Mutating a minibinder against a bacterial DUF2203 family protein

The target is a bacterial DUF2203 family protein: MYRFNKHFTLQQARDLLPLIKKNFLEIQRIHRKLEAVGFDVLKGKYKPGFHPDTLEPYPRLYHRFIHLMRQLLDKGIQIKSLQQGVFDFPAIRDNGDEVFLCWQSDEPDILFWHELEDGFQGRRSVDVF

The starting binder is: SFEFLFNELEEAANSGNTDEAMQLFQIFMSEIEKARESGDGDEEEEEELLFQAIQILLKFLFR

Here is the predicted structure of the unmutated complex.
């Protein structure tokens, strides 16, 4: 019995990289803009002393930030770190084991996988996937 | 209920268990999709709940 309902082949996950790269870069850009105006994305509110004169609960950029995350999550992509840009994809190995394909934003392609329980540090080459 | 799933998601997020939080979020999304397919859901309320659930995930995705 599998933990996830959606599984990616290596090629399906690789085909999503352009979307992930685009959304991640925009998420980073929006994060910097929100920090500049004193909006704390972790708390979903302005820091003390930074409240604007508006009745709007959130800046428009915060809604777009959430939307960009949602686009990835809707496809079954696991966001493991926005700070380091780590994204996991549920997948089935040739031997039938459920694992994560794993991509970090500095990497040119999806080249690694790891056991569900091992995390980023336990990554192995897709050559033995 | 959605309230129960929110509480579990927040507990996982606060404990730093990223894998559990992501799995609970996927369960949450699955429950909303079931409600929409059956016609029992309120799309506006469900979009607000999804927005709030993603806010909970953010607590440790930027660490």
């Amino acid at each position: 019995m599998y933990r996830f309902n959606k599984h990616f082949t290596l090629q399906q996950a690789r085909d999503l990289l352009p979307l992930i790269k685009k959304n991640f870069l925009e998420i980073q850009r929006i994060h910097r803009k929100l920090e500049a105006v004193g909006f704390d994305v972790l708390k979903g509110k302005y820091k003390p002393g930074f409240h604007p004169d508006t009745l709007e609960p959130y800046p428009r950029l915060y809604h777009r930030f959430i939307h960009l995350m949602r686009q990835l999550l809707d496809k079954g992509i696991q966001i493991k770190s926005l700070q380091q840009g780590v994204f996991d994809f549920p997948a089935i190995r040739d031997n039938g084991d459920e694992v994560f394909l794993c991509w970090q934003s500095d990497e040119p392609d999806i080249l690694f996988w790891h056991e569900l329980e091992d995390g980023f540090q336990g990554r192995r080459s897709v050559d033995v996937f | 209920s959605f309230e129960f799933l929110f509480n579990e998601l927040e507990e996982a997020a606060n404990s730093g268990n990223t894998d559990e939080a992501m799995q609970l979020f996927q369960i949450f999304m699955s429950e909303i999709e079931k409600a929409r397919e059956s016609g029992d859901g309120d799309e506006e309320e469900e979009e607000e709940l999804l927005f709030q659930a993603i806010q909970i995930l953010l607590k440790f995705l930027f660490r």

All structures here are computed, and every verdict on binding is a prediction from a modeled interface, not a measurement.

The first mutant carries Q55→M and L58→M, in the binder's third helix, and is predicted to impair binding. Methionine at 55 still lies against the target's Y62 and reaches Y58, but loses glutamine's hydrogen bond to Y62. M58 keeps the target's F65 and trades M69 for V41. The lost hydrogen bond is a plausible cost, and the starting design stays.

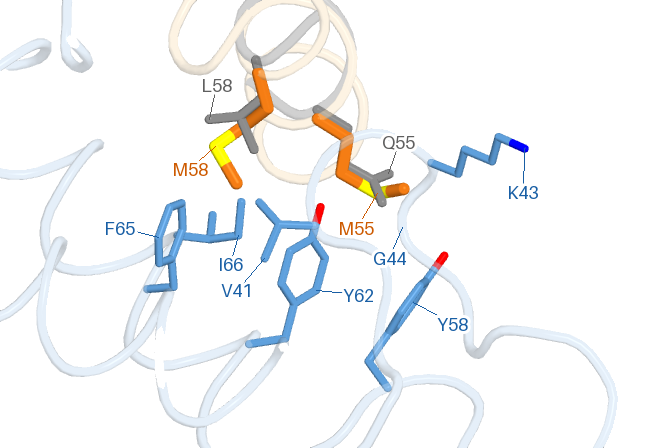
Q55→M and L58→M near the target's Y58, Y62 and F65, with old side chains gray, new ones orange and target residues blue. Dashes in these pictures mark polar contacts in a single prediction; the text follows the consensus of the predictions, so the two can differ.

Q26→R and E33→D, in the second helix, are favored by the calculation. Q26 only grazed the target, whereas the longer arginine rests on the target's L73 and G76 and hydrogen-bonds to N5 and the backbone of D74. E33 had no steady partner, but D33 forms a salt bridge with the target's R70, which loses its bridge to the binder's E47. Either mutation may contribute, and both are carried forward.

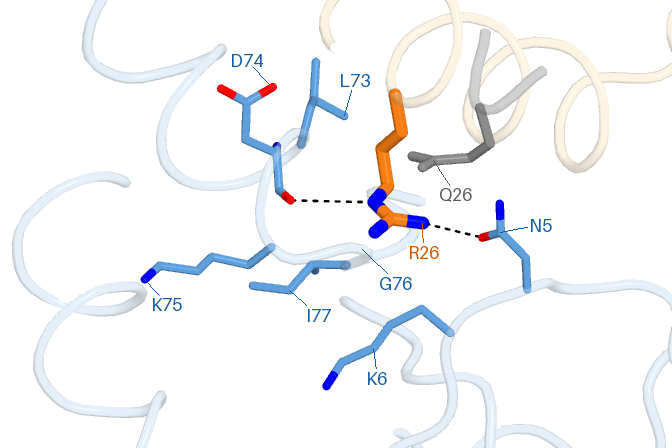
Q26→R beside the target's N5, L73, D74 and G76.

Adding Q23→A and F62→H is strongly disfavored, and the model can no longer place the binder reliably. In the best design so far, Q23 hydrogen-bonds to the backbone of the target's R3 and N5, while F62 sits among the target's H31, L42, F65 and L82. Alanine cannot make those bonds, and histidine is probably too polar for that largely oily pocket.

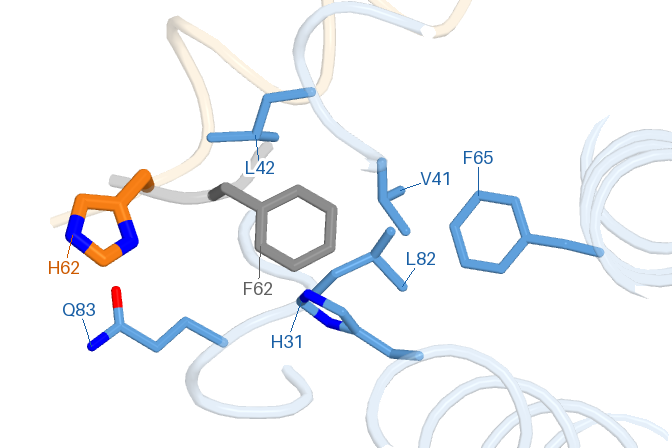
F62→H among the target's H31, L42, F65 and L82.

The combination of Q23→Y, L61→E and F62→L is predicted to impair binding severely, with no trustworthy complex to inspect. L61 normally lies against the target's I79 and L82 and makes a backbone hydrogen bond to L82. Placing a charge against those hydrocarbon side chains is likely costly, though the other two mutations may share the blame.

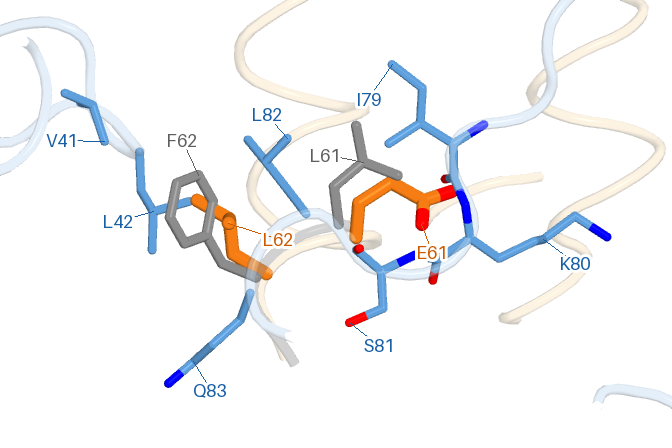
L61→E and F62→L near the target's I79, L42 and L82.

The calculation disfavors Q23→L, R26→P and L50→Q. L23 touches the target's R3 and F4 but gives up glutamine's hydrogen bonds. P26 loses those of arginine and hardly reaches the target's L73, and proline also tends to distort a helix. Q50 adds a hydrogen bond to the target's R70, apparently too little to compensate.

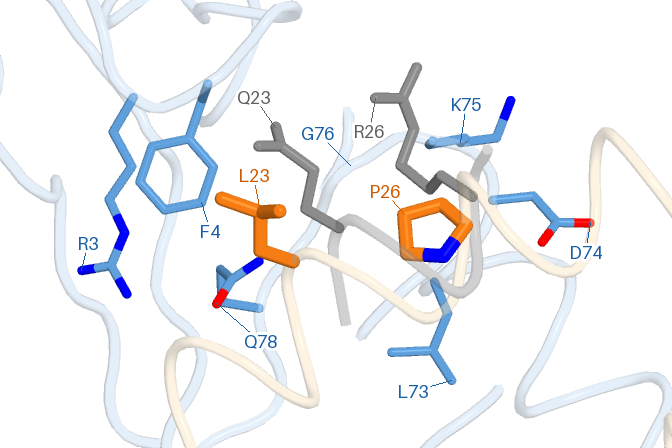
Q23→L and R26→P facing the target's R3, F4 and L73.

With E48→D and F51→H, both in the third helix, predicted binding weakens. The shorter D48 loses the hydrogen bond to the target's Y58. F51 spanned the target's Y58, Y62, H63 and I66, but histidine keeps only the tyrosines, suggesting that this patch suits a less polar side chain. The binder's R26 also loses hydrogen bonds.

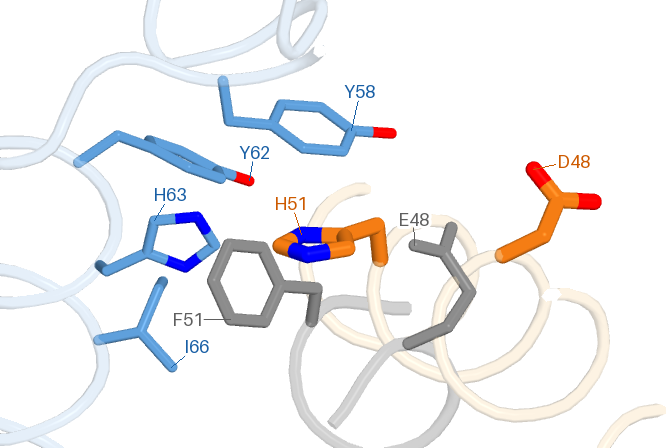
E48→D and F51→H beside the target's Y58, Y62, H63 and I66.

R26→M paired with E47→R is also disfavored. Methionine cannot reproduce arginine's hydrogen bonds and only brushes the target's L73, G76 and Q78. R47 still touches the target's H63, but without the hydrogen bond that glutamate made. Polar contacts thus disappear from both helices, and either loss could matter.

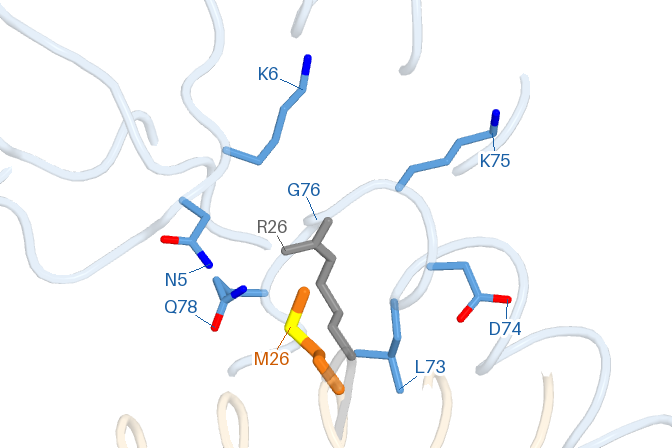
R26→M near the target's L73, G76 and Q78.

A mutant with E47→D, E48→L and Q55→S is predicted to impair binding. The three original side chains hydrogen-bonded to the target's H63, Y58 and Y62, respectively, and all three bonds vanish. Aspartate and serine are presumably too short, and leucine has no polar group to offer. The best design so far still carries only Q26→R and E33→D.

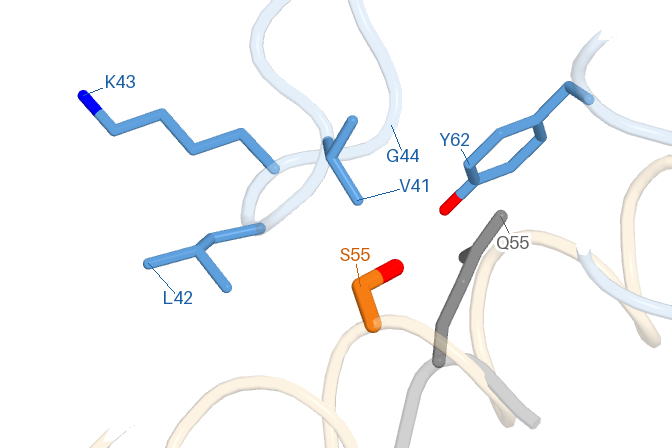
Q55→S near the target's V41, L42, K43, G44 and Y62.

D33→S with L58→Y is heavily disfavored by the calculation. S33 reduces the salt bridge with the target's R70 to a hydrogen bond. Y58 on the binder leaves the target's L42 and F65, where leucine sat, to touch V41 and hydrogen-bond to H31. The whole binder shifts, and its M22 loses the target's Q78 and I79, suggesting that the ring is too bulky here.

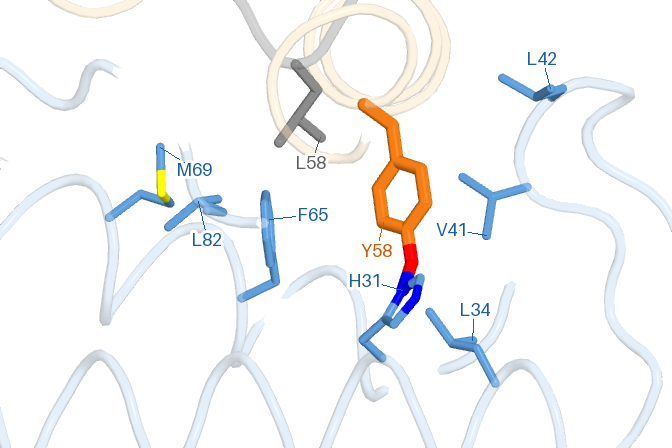
L58→Y among the target's H31, V41, L42 and F65.

Q23→D and R63→E are predicted to improve binding. D23 keeps touching the target's F4 but drops glutamine's backbone contacts, and the binder's terminal residue 63 barely reaches the target in either form. The binder's R26 switches its hydrogen bonds to the target's Q78 and the backbone of L73 and I77. The mutated residues' own contacts do not explain the gain, although added negative charge may suit the target's nearby R3 and K80. Both mutations are kept.

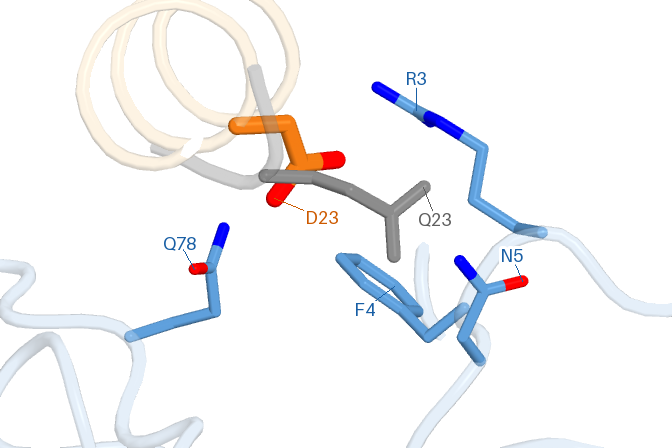
Q23→D beside the target's R3, F4, N5 and Q78.

R26→L, F51→Y and F62→Y together leave predicted binding about the same. Each tyrosine preserves phenylalanine's contacts and adds a hydrogen bond, from position 51 to the target's H63 and from 62 to its H31. L26 touches only the target's L73, and the binder's D19 loses its bonds to Q78. Gains and losses may cancel, and none of the three is adopted.

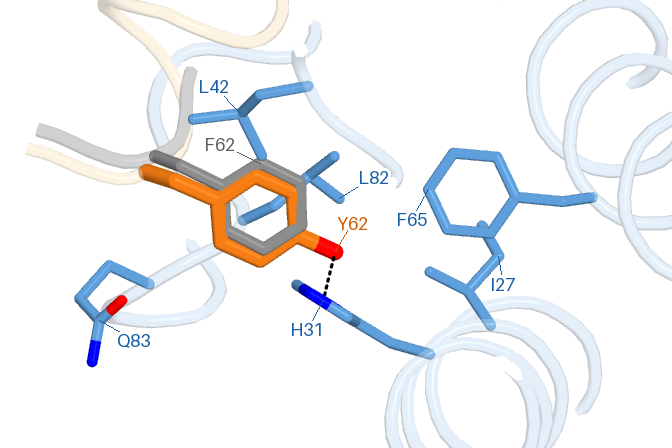
F62→Y among the target's H31, L42, F65 and L82.

For D23→F, Q55→R and L61→N, the calculation predicts a large loss of binding and finds no dependable arrangement. Asparagine lacks the hydrocarbon surface that L61 laid against the target's I79 and L82, echoing the glutamate mutant. R55 would also bring a positive charge where glutamine touched the target's K43, and F23 replaces a small acid with a large ring. Their separate effects are unknown.

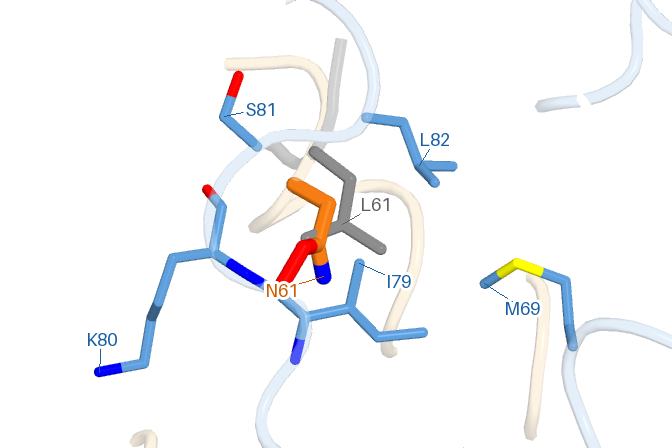
L61→N near the target's I79, K80 and L82.

The calculation favors S15→A, F51→I and F62→M. Position 15, in the first helix, has no steady target contact before or after, though alanine generally stabilizes helices. I51 holds the target's Y58, Y62 and I66 but releases H63, and the binder's E47 now hydrogen-bonds to H63 and H67, perhaps because it has more room. M62 keeps the target's H31, L42 and L82 and exchanges F65 for V41. Neither site seems to require a ring, and all three mutations join the best design so far.

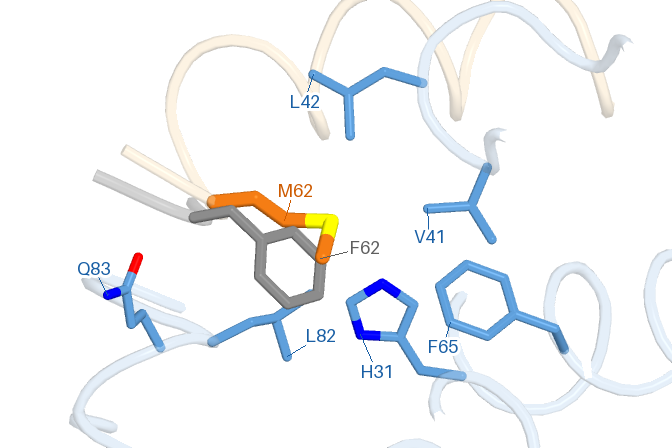
F62→M among the target's H31, V41, L42, F65 and L82.

M22→T and K59→R are predicted to impair binding sharply. M22 stretched across the target's L73, Q78 and I79, while the short threonine reaches only Q78. The binder's neighboring D19 and R26 lose hydrogen bonds too. Since neither lysine nor arginine at 59 makes steady contact, the loss of methionine is the likelier cause.

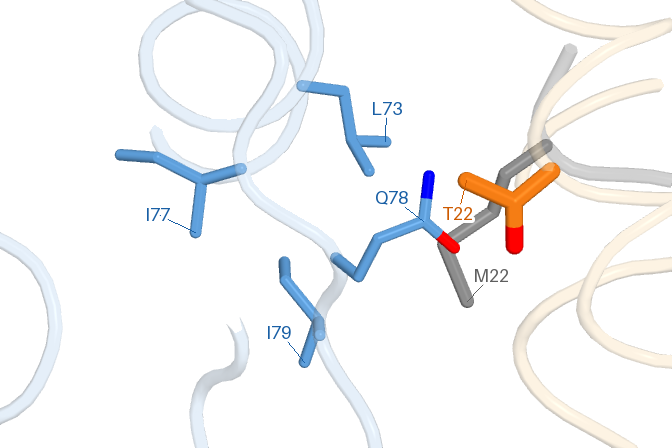
M22→T facing the target's L73, Q78 and I79.

M62→L with E63→D is disfavored. Leucine retains the target's H31, L42 and L82 but misses V41, and either acid at 63 merely skims the target's Q83. The longer, more flexible methionine may fill this pocket better than branched leucine does.

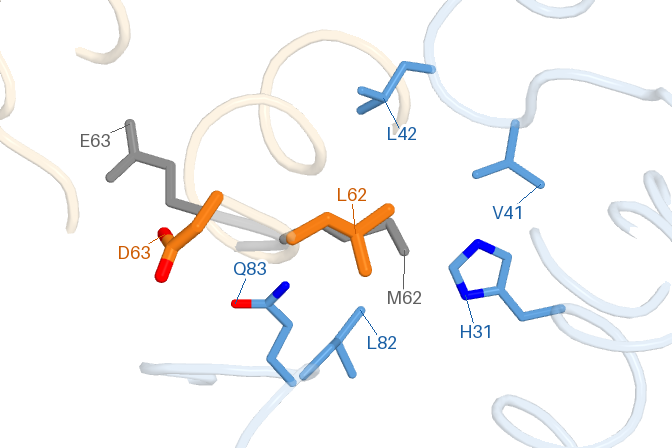
M62→L and E63→D near the target's H31, V41, L42, L82 and Q83.

Predicted binding falls with F25→W and M29→D. W25 keeps the target's L73 and extends to R70. D29 turns methionine's contact with R70 into a salt bridge, but sits close to the target's like-charged D74, and the binder's E47 loses its hold on H63 and H67. Repulsion and those lost bonds may outweigh the new bridge.

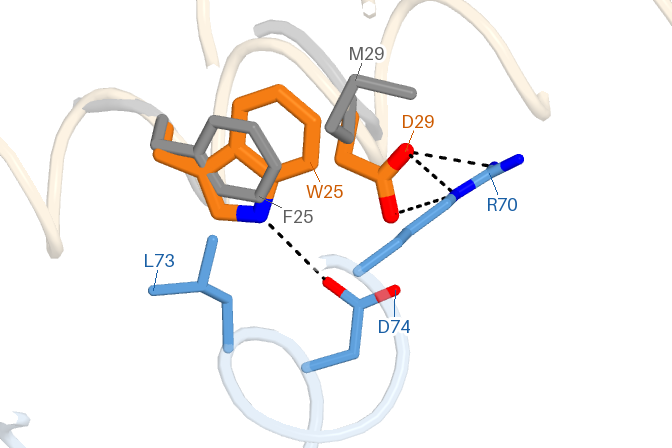
F25→W and M29→D beside the target's R70, L73 and D74.

The best design overall carries S15→A, Q23→D, Q26→R, E33→D, F51→I, F62→M and R63→E, and is predicted to bind far better than the starting design: SFEFLFNELEEAANAGNTDEAMDLFRIFMSEIDKARESGDGDEEEEEELLIQAIQILLKFLME

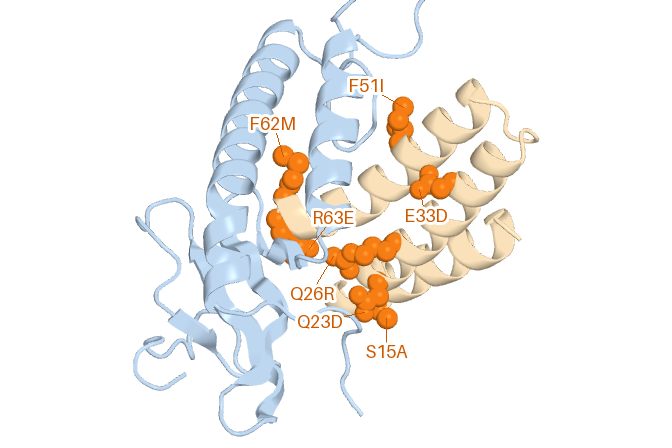
The final complex, with the target pale blue, the binder pale orange and side chains that differ from the start as orange spheres.

Against this target, the predictions favor a hydrophobic core spread over two binder helices. In the second helix, M22 and F25 cover the target's L73, with methionine's length also reaching I79. In the third, I51 and I54 meet the target's I66, leucine at 58 meets F65, L61 lies against I79 and L82, and methionine at 62 fills the pocket by H31, V41 and L42.

Around that core, they favor polar side chains that reach their partners: the binder's D19 for the target's Q78 and K80, R26 for Q78 and the nearby backbone, D33 for R70, E47 for H63 and H67, E48 for Y58, and Q55 for Y62. Acids at binder positions 23 and 63 are favored as a pair.

The binder changes to avoid, with the caution that each was modeled alongside others, are a short side chain at 22, proline at 26, an acid at 29 near the target's D74, histidine at 51 or 62, a bulky ring at 58, a polar or charged residue at 61, and replacements that strip the hydrogen bonds from 47, 48 and 55.